Fitting a nanobody to the DAC domain of DisA

How does a binder cover a surface where aromatic and aliphatic side chains lie among exposed backbone groups and charges of both signs? Burying greasy surface is usually favorable, but any polar group buried with it gives up water and may need a new partner. This is the problem posed by a site on the DAC domain of the DNA integrity scanning protein DisA from Thermotoga petrophila.

Target sequence: PQELIEKIKLISPGTELRKALDDIINANFGALIFLVDDPKKYEDIIQGGFWLDTDFSAEKLYELSKMDGAIVLSEDITKIYYANVHLVPDPTIPTGETGTRHRTAERLAKQTGKVVIAVSRRRNIISLYYKNYKYVVNQVD

Starting nanobody: QLQLVESGGGLVQAGGSMRLSCAASRNIAESVMGWHRQAPGKQRELVAKIAMDFIDYADSVKGRFTISRDNTKNTVYLQMNSLKVEDTAVYYCAAIERGSPEPYWGQGTQVTVSS

Here is the predicted structure of the unmutated complex.
Amino acid sequence: PQELIEKIKLISPGTELRKALDDIINANFGALIFLVDDPKKYEDIIQGGFWLDTDFSAEKLYELSKMDGAIVLSEDITKIYYANVHLVPDPTIPTGETGTRHRTAERLAKQTGKVVIAVSRRRNIISLYYKNYKYVVNQVD
Amino acid sequence: QLQLVESGGGLVQAGGSMRLSCAASRNIAESVMGWHRQAPGKQRELVAKIAMDFIDYADSVKGRFTISRDNTKNTVYLQMNSLKVEDTAVYYCAAIERGSPEPYWGQGTQVTVSS
């Protein structure tokens, strides 16, 4: 579908977001990243952590991924809204994933219709969830 | 309740320097600390903030203003150099504590830059 293709471009090689994701994998970290248009709409899902509202950079995203929890970005990848947060999707939403991070990402994407990205440190993969879609990027090494 | 008290404002000539201080009533090491300003007839705008180890500045003050903090004194500072008349405003200290996006505000300190 065309709308999924547009979302996949956010993590295309050469983008600043992809640079950070690759760095996270290479450092053997995981990540859970929630992209939103207006973070105020999702305050009931976003718990704890830090409200940063700082300008985006790949270097900042990498450093923040070292903390537990999730990171919330603007959809245009210009702002980092939150870090170190607990994302609480509706637990009744079905998921085919087995790991907690990826189960959360799938549920949240279905619930909100927004892009959620999960990075698996064990499998060296980036998973992008959007609505009922999933797209997987395998790292070359 | 977290209390923030600004000081250091006053009258200064254009081209001059001034340092603002903001004393917090409790530990600020895990808080996002910032300075905002409001000129007459304008909306309050961010001037500078420290979010963890990251510092953000408004474009209009980059290279002239420096934000810093001393966690042992629970104090944040704004060093303002090369002041311009358009920097005239009430300057407010803000803090956002971990776990909530809602800011605490100080009462403000007036900075007036004369030509």

All structures and effects on binding described here come from computation, not experiment. Residues are numbered sequentially along each chain, without an antibody numbering scheme. Each design is made from, and compared with, the best so far, called the parent.

Binder Glu30, in CDR1, only grazes target Phe50. What happens when Glu30 to Asn removes its charge?

Result: The design ties with the parent in silico and is set aside. Asn30 still just brushes Phe50, and although the pose shifts, the contacts made and broken appear to cancel.

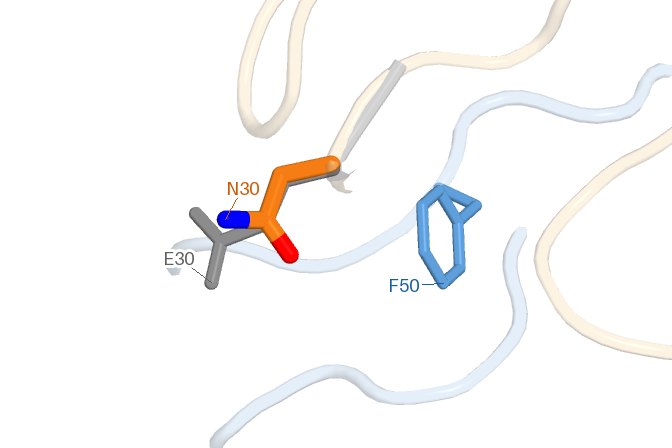
Glu30 to Asn near target Phe50, with the old binder laid onto the new pose, the old side chain gray, the new one orange and the target blue. Dashes in these pictures mark polar contacts in a single prediction; the description keeps to bonds found in a majority of the models.

In CDR3, binder Pro101 rests against target Trp51. How does Pro101 to Tyr fare beside that ring?

Result: It underperforms in silico. Tyr101 packs against target Trp51 and Tyr82 and hydrogen-bonds to the Gly48 backbone, but binder Ala51, Met52 and Arg98 each lose some packing. Making room for the ring may cost more than it returns.

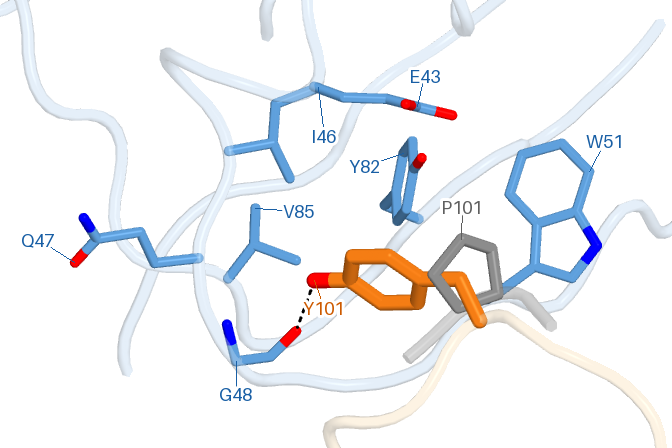
Pro101 to Tyr, with target residues including Gly48, Trp51 and Tyr82.

Binder Met52, in CDR2, lies against the hydrophobic target residues Leu52, Leu64 and Met67. What does the polar edit Met52 to Gln do?

Result: It brings a predicted gain, and this design becomes the parent. Gln52 packs against target Phe50, as binder Val32 and Ala51 now do, while binder Phe54 reaches target Leu52. The benefit may come from this resettling around Phe50.

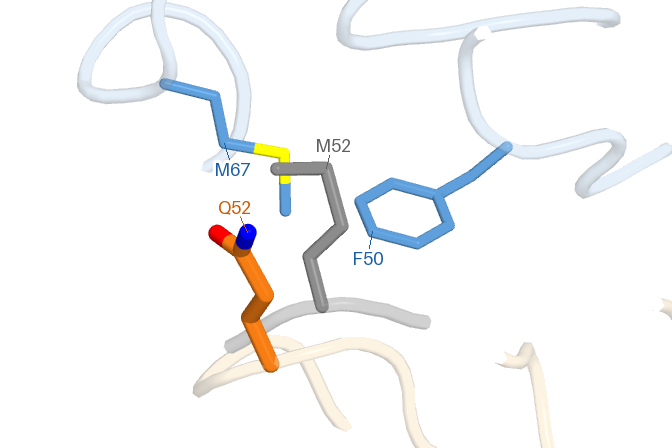
Met52 to Gln with target Phe50 and Met67, the old binder laid onto the new pose.

Binder Asp56 hydrogen-bonds to target Thr54 and forms a salt bridge with Lys60. What follows from Asp56 to Leu?

Result: Predicted binding hardly changes, and the parent stays. Leu56 only skims both residues. The polar links may earn little more than the cost of taking their groups out of water.

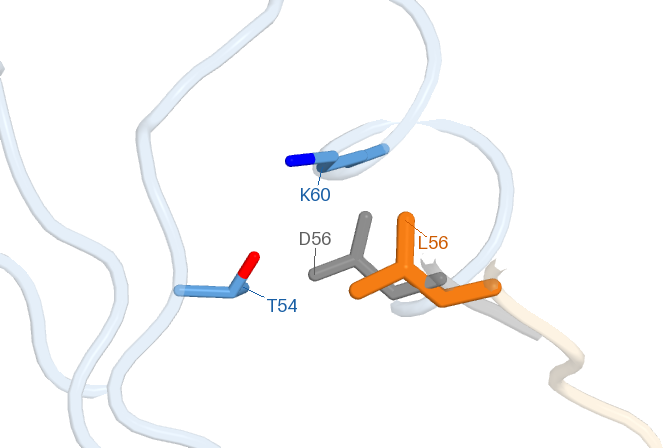
Asp56 to Leu beside target Thr54 and Lys60.

Binder Glu30 still sits at the fringe of target Phe50. What if it turns hydrophobic, with Glu30 to Leu?

Result: There is no clear predicted gain or loss. Leu30 makes the same glancing contact, probably too slight for its chemistry to count.

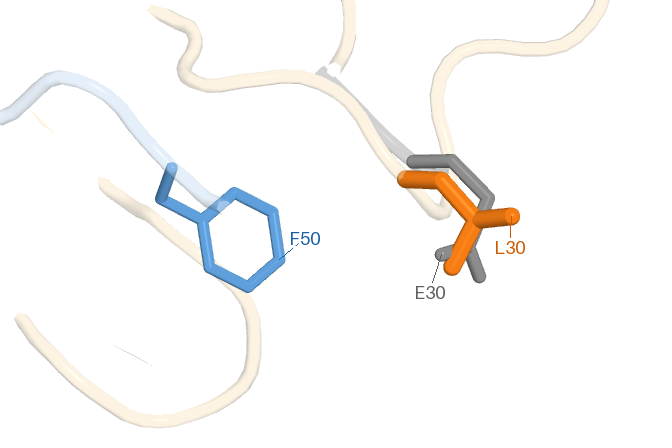
Glu30 to Leu beside target Phe50.

Binder Val32 touches target Phe50 and Leu52, and binder Gln52 also meets Phe50. How do Val32 to Tyr and Gln52 to Ile work together?

Result: The predicted loss is large, and the binder can no longer be placed reliably. Crowding near Phe50 is possible, but neither edit can be blamed alone.

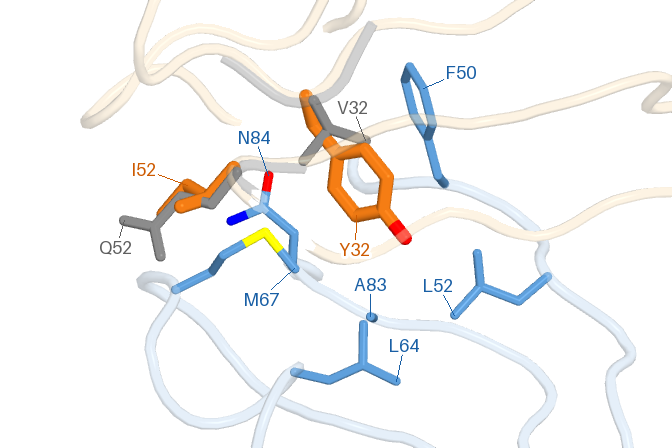
Val32 to Tyr and Gln52 to Ile near target Phe50, Leu52 and Met67, the old binder laid onto the new pose.

What about Val32 to Gln alone, which puts an amide where the binder's valine meets target Phe50 and Leu52?

Result: It matches the parent in silico, so valine stays. Gln32 keeps the Leu52 contact and exchanges packing on Phe50 for a hydrogen bond to the target's Trp51 backbone, apparently an even trade.

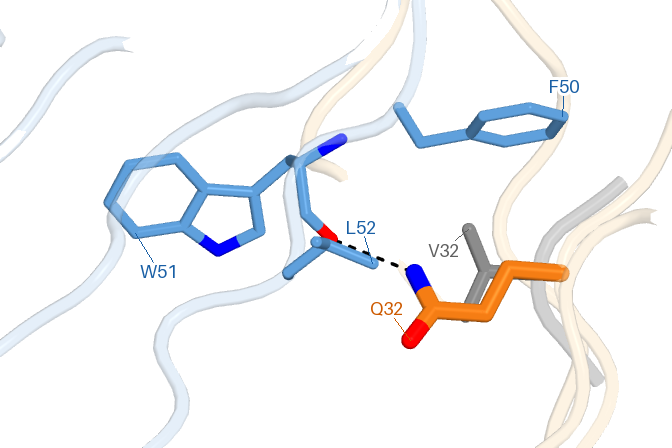
Val32 to Gln with target Phe50, Trp51 and Leu52.

Binder Met33 has no lasting contact with the target. Does Met33 to Ile make a difference?

Result: The prediction is essentially unchanged. Ile33 does not engage the target either, which probably explains the tie.

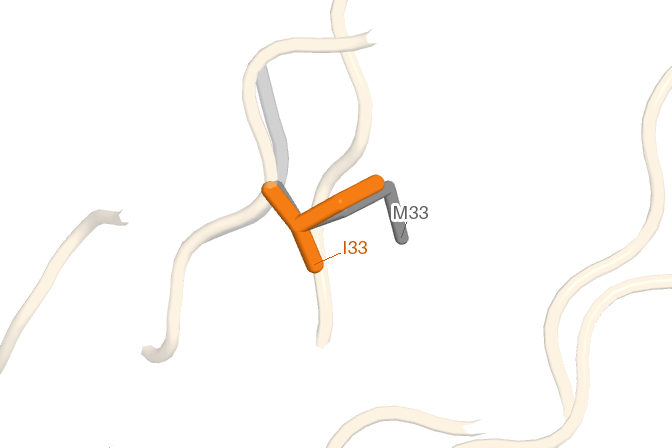
Met33 to Ile in the binder.

Binder Gln52 leans on target Phe50. What comes of Gln52 to Glu, which keeps the shape and adds a negative charge?

Result: The design underperforms by a wide margin in silico and has no dependable pose. There are thus no contacts to interpret, though a carboxylate is plausibly much harder to bury against a phenyl ring than a neutral amide.

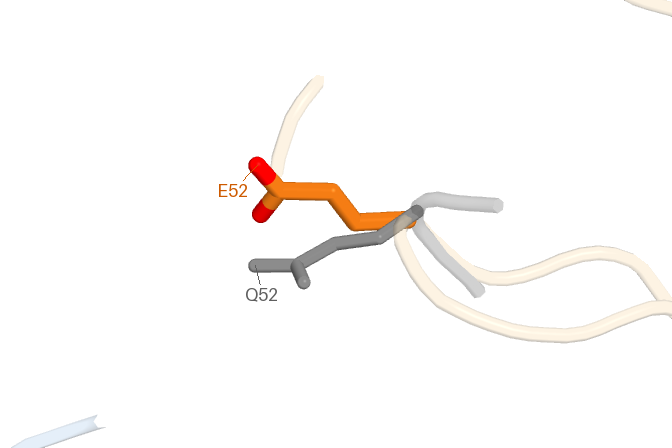
Gln52 to Glu, the old binder laid onto the new pose.

Binder Arg98 lies along target Gly48 and Gly49 and hydrogen-bonds to Asn84. How does the shortening edit Arg98 to Asn compare?

Result: It outperforms the parent in silico and is carried forward. Asn98 keeps the bond to target Asn84, packs against Gly49 and Phe50, and adds a hydrogen bond to the Gly49 backbone. Glycine leaves its backbone accessible, which may suit a short amide.

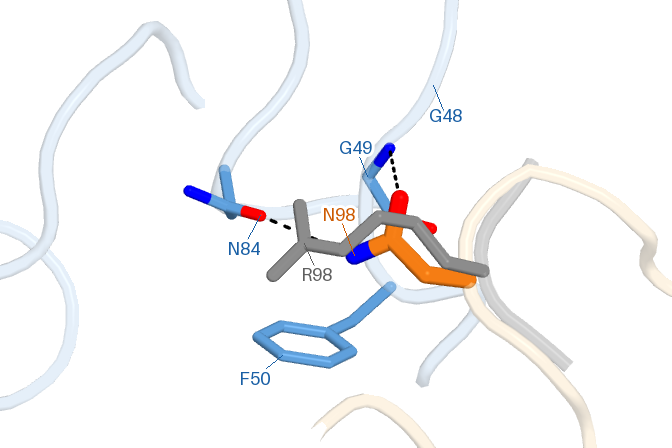
Arg98 to Asn with target Gly48, Gly49, Phe50 and Asn84.

Binder Gly99 hydrogen-bonds to target Gly49, backbone to backbone, while binder Pro101 sits on target Trp51. What is the effect of Gly99 to Thr with Pro101 to Leu?

Result: A large predicted loss follows, and the binding pose becomes uncertain. Glycine permits unusual backbone angles and proline restricts them, so the loop may change shape, but the two effects cannot be separated.

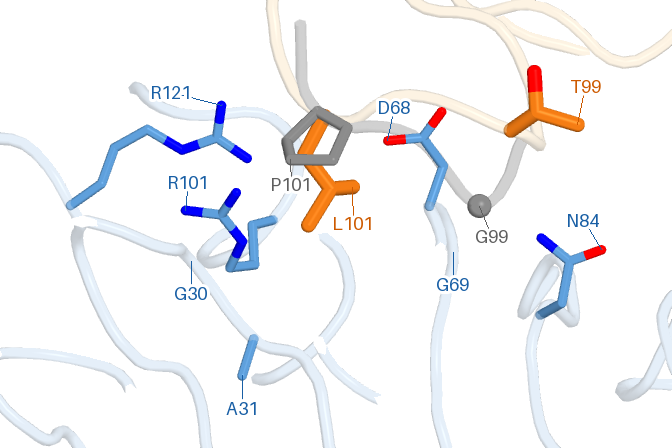
Gly99 to Thr and Pro101 to Leu with target residues including Asp68, Gly69 and Asn84, the old binder laid onto the new pose.

Binder Asn98 contacts target Gly49, Phe50 and Asn84. What does the much bulkier Asn98 to Tyr do?

Result: The two designs are level in silico, and asparagine stays. Tyr98 retains these contacts and adds packing on target Gly48 and Asn84 and a bond to the Asn84 backbone. A richer set of contacts need not improve predicted binding.

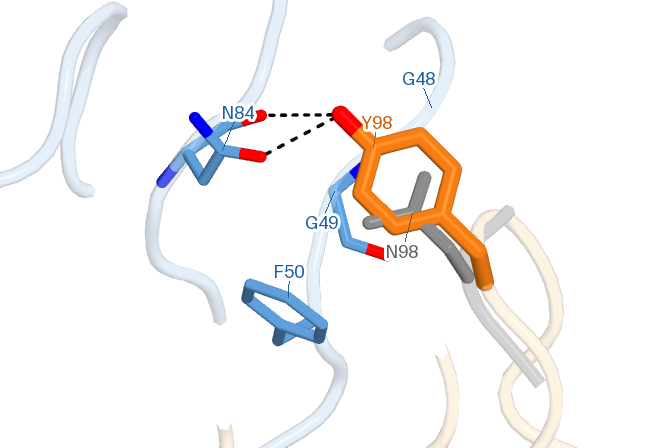
Asn98 to Tyr with target Gly48, Gly49, Phe50 and Asn84.

With binder Asn98 bonded to target Gly49 and Asn84, and binder Pro101 against target Trp51, how do Asn98 to Arg and Pro101 to Arg fare together?

Result: The pair gives a predicted gain and becomes the parent. Arg98 lies along target Gly48, Gly49 and Phe50 and bonds to Asn84. Arg101 packs against target Lys40, Trp51 and Tyr82 and forms a salt bridge with Glu43. Since Arg98 merely restores an earlier, less favored parent, the credit points to Arg101, whose long chain probably covers the aromatics while delivering its charge to Glu43.

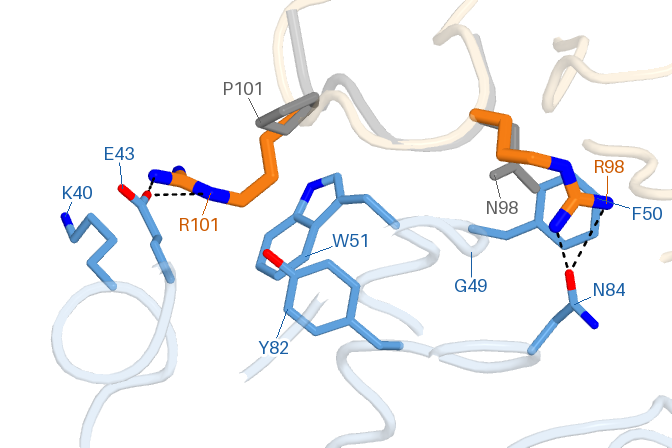
Asn98 to Arg and Pro101 to Arg with target residues including Glu43, Trp51, Tyr82 and Asn84.

The restored binder Arg98 spans target Gly48 to Phe50 and bonds to Asn84. What happens with Arg98 to Leu?

Result: It probably underperforms in silico, and is not kept. Leu98 holds on to target Gly49 and Phe50 but loses Gly48 and Asn84. A wholly nonpolar side chain may be a poorer match for this backbone-rich patch.

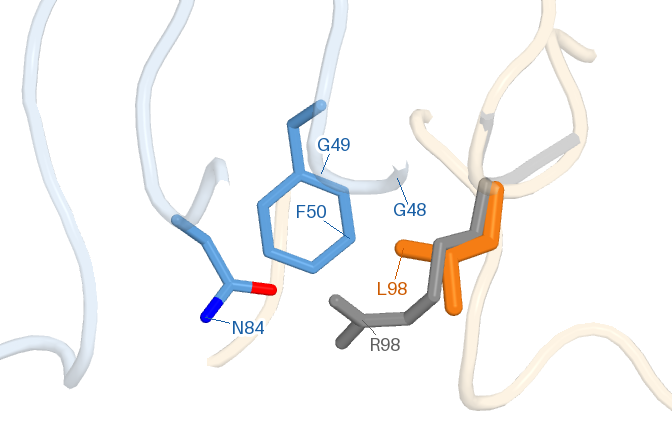
Arg98 to Leu with target Gly48, Gly49, Phe50 and Asn84.

Binder Asp56 still pairs with target Thr54 and Lys60. How does Asp56 to His compare?

Result: This is a predicted loss. His56 packs against and hydrogen-bonds to Lys60, without the salt bridge or the Thr54 bond. Leucine gives those up at no evident cost in an earlier parent, so the ring's fit may be at fault.

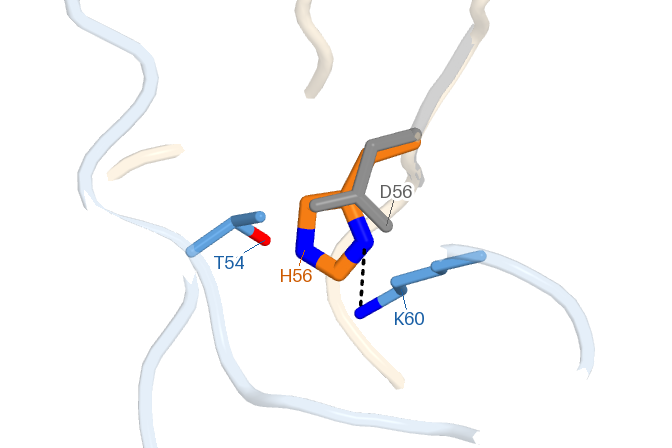
Asp56 to His beside target Thr54 and Lys60.

Binder Glu30 continues to graze target Phe50. Does Glu30 to Asn behave differently in the present parent?

Result: Again it is neutral in silico. Asn30 scarcely reaches Phe50, consistent with a position on the rim.

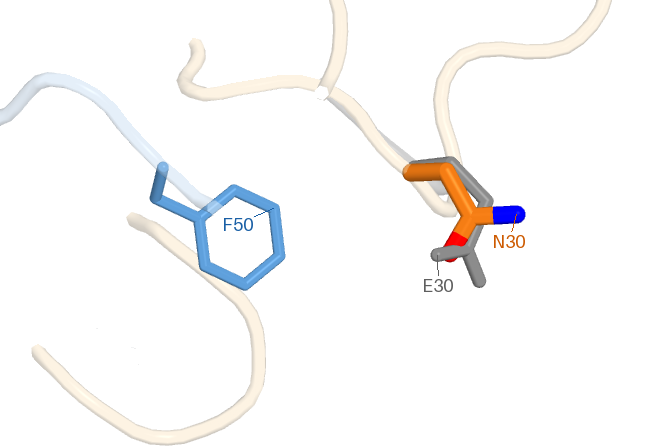
Glu30 to Asn beside target Phe50.

What does reversing a charge do, when Arg98 to Glu replaces the binder residue touching target Gly48, Gly49, Phe50 and Asn84?

Result: Predicted binding holds steady, and arginine stays. Glu98 packs against the glycines but loses Phe50 and the Asn84 bond, while binder Arg101 gains packing on target Glu43. Neither that bond nor a positive charge seems essential at position 98.

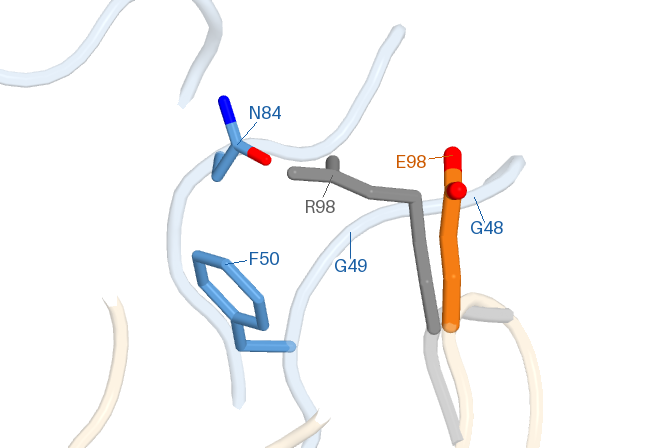
Arg98 to Glu with target Gly48, Gly49, Phe50 and Asn84.

Binder Val32 and Gln52 share target Phe50, and Val32 also meets target Leu52. What results from Val32 to Met with Gln52 to Leu?

Result: The design underperforms in silico. Met32 keeps target Leu52 but leaves Phe50, and the binder's new leucine touches target Phe50 and Met67. Altered packing around Phe50 may be responsible, through either edit or both.

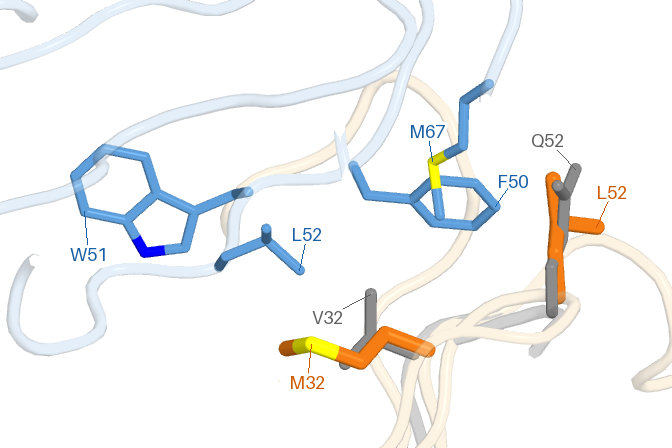
Val32 to Met and Gln52 to Leu with target Phe50, Trp51, Leu52 and Met67.

Binder Phe54 rests on Lys60 and Leu64 in a target helix. What does a larger ring do, with Phe54 to Trp?

Result: It draws with the parent in silico and is not adopted. Trp54 additionally touches target Leu52, Thr54 and Glu63 and hydrogen-bonds to Glu63. The contacts do not explain why this brings no benefit.

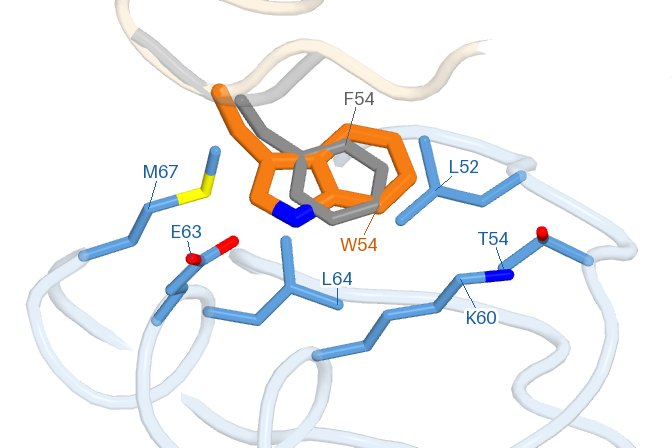
Phe54 to Trp with target Leu52, Thr54, Lys60, Glu63, Leu64 and Met67.

The best design overall carries Met52 to Gln and Pro101 to Arg. It far outperforms the starting nanobody in silico, and its interface is predicted with confidence.

Final sequence: QLQLVESGGGLVQAGGSMRLSCAASRNIAESVMGWHRQAPGKQRELVAKIAQDFIDYADSVKGRFTISRDNTKNTVYLQMNSLKVEDTAVYYCAAIERGSREPYWGQGTQVTVSS

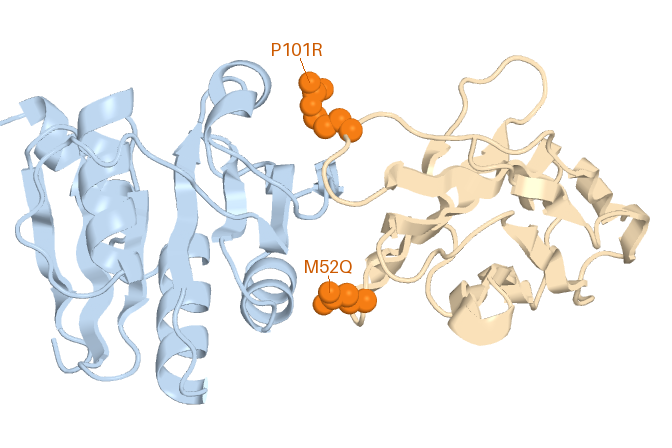
The whole final complex, with the target pale blue, the binder pale orange and side chains that differ from the start as orange spheres.

What, then, does this target want? The predictions favor a binder that covers the target loop from Gly48 to Leu52. Binder Val32, Ala51 and Gln52 gather around target Phe50, binder Ile96 lies on target Trp51, and binder Lys49 and Gly99 hydrogen-bond to the loop's backbone. At binder position 52, the neutral amide of glutamine is preferred to methionine and strongly preferred to glutamate. At 101, the favored side chain is arginine, long enough to cross target Trp51 and Tyr82 and pair with Glu43.

Binder position 98 accepts varied side chains that bear a polar group. Asparagine beats arginine there alongside Pro101, but is untested with Arg101. Either phenylalanine or tryptophan serves at binder position 54 against the target helix, while the edits tried at 30 and 33 change little.

In the binder, the predictions argue against glutamate at 52, tyrosine at 101, histidine at 56 and probably leucine at 98. They also disfavor enlarging Val32 while making position 52 aliphatic, and combining Thr99 with Leu101. Extra bulk and extra contacts alone are no assurance of a predicted gain on this surface.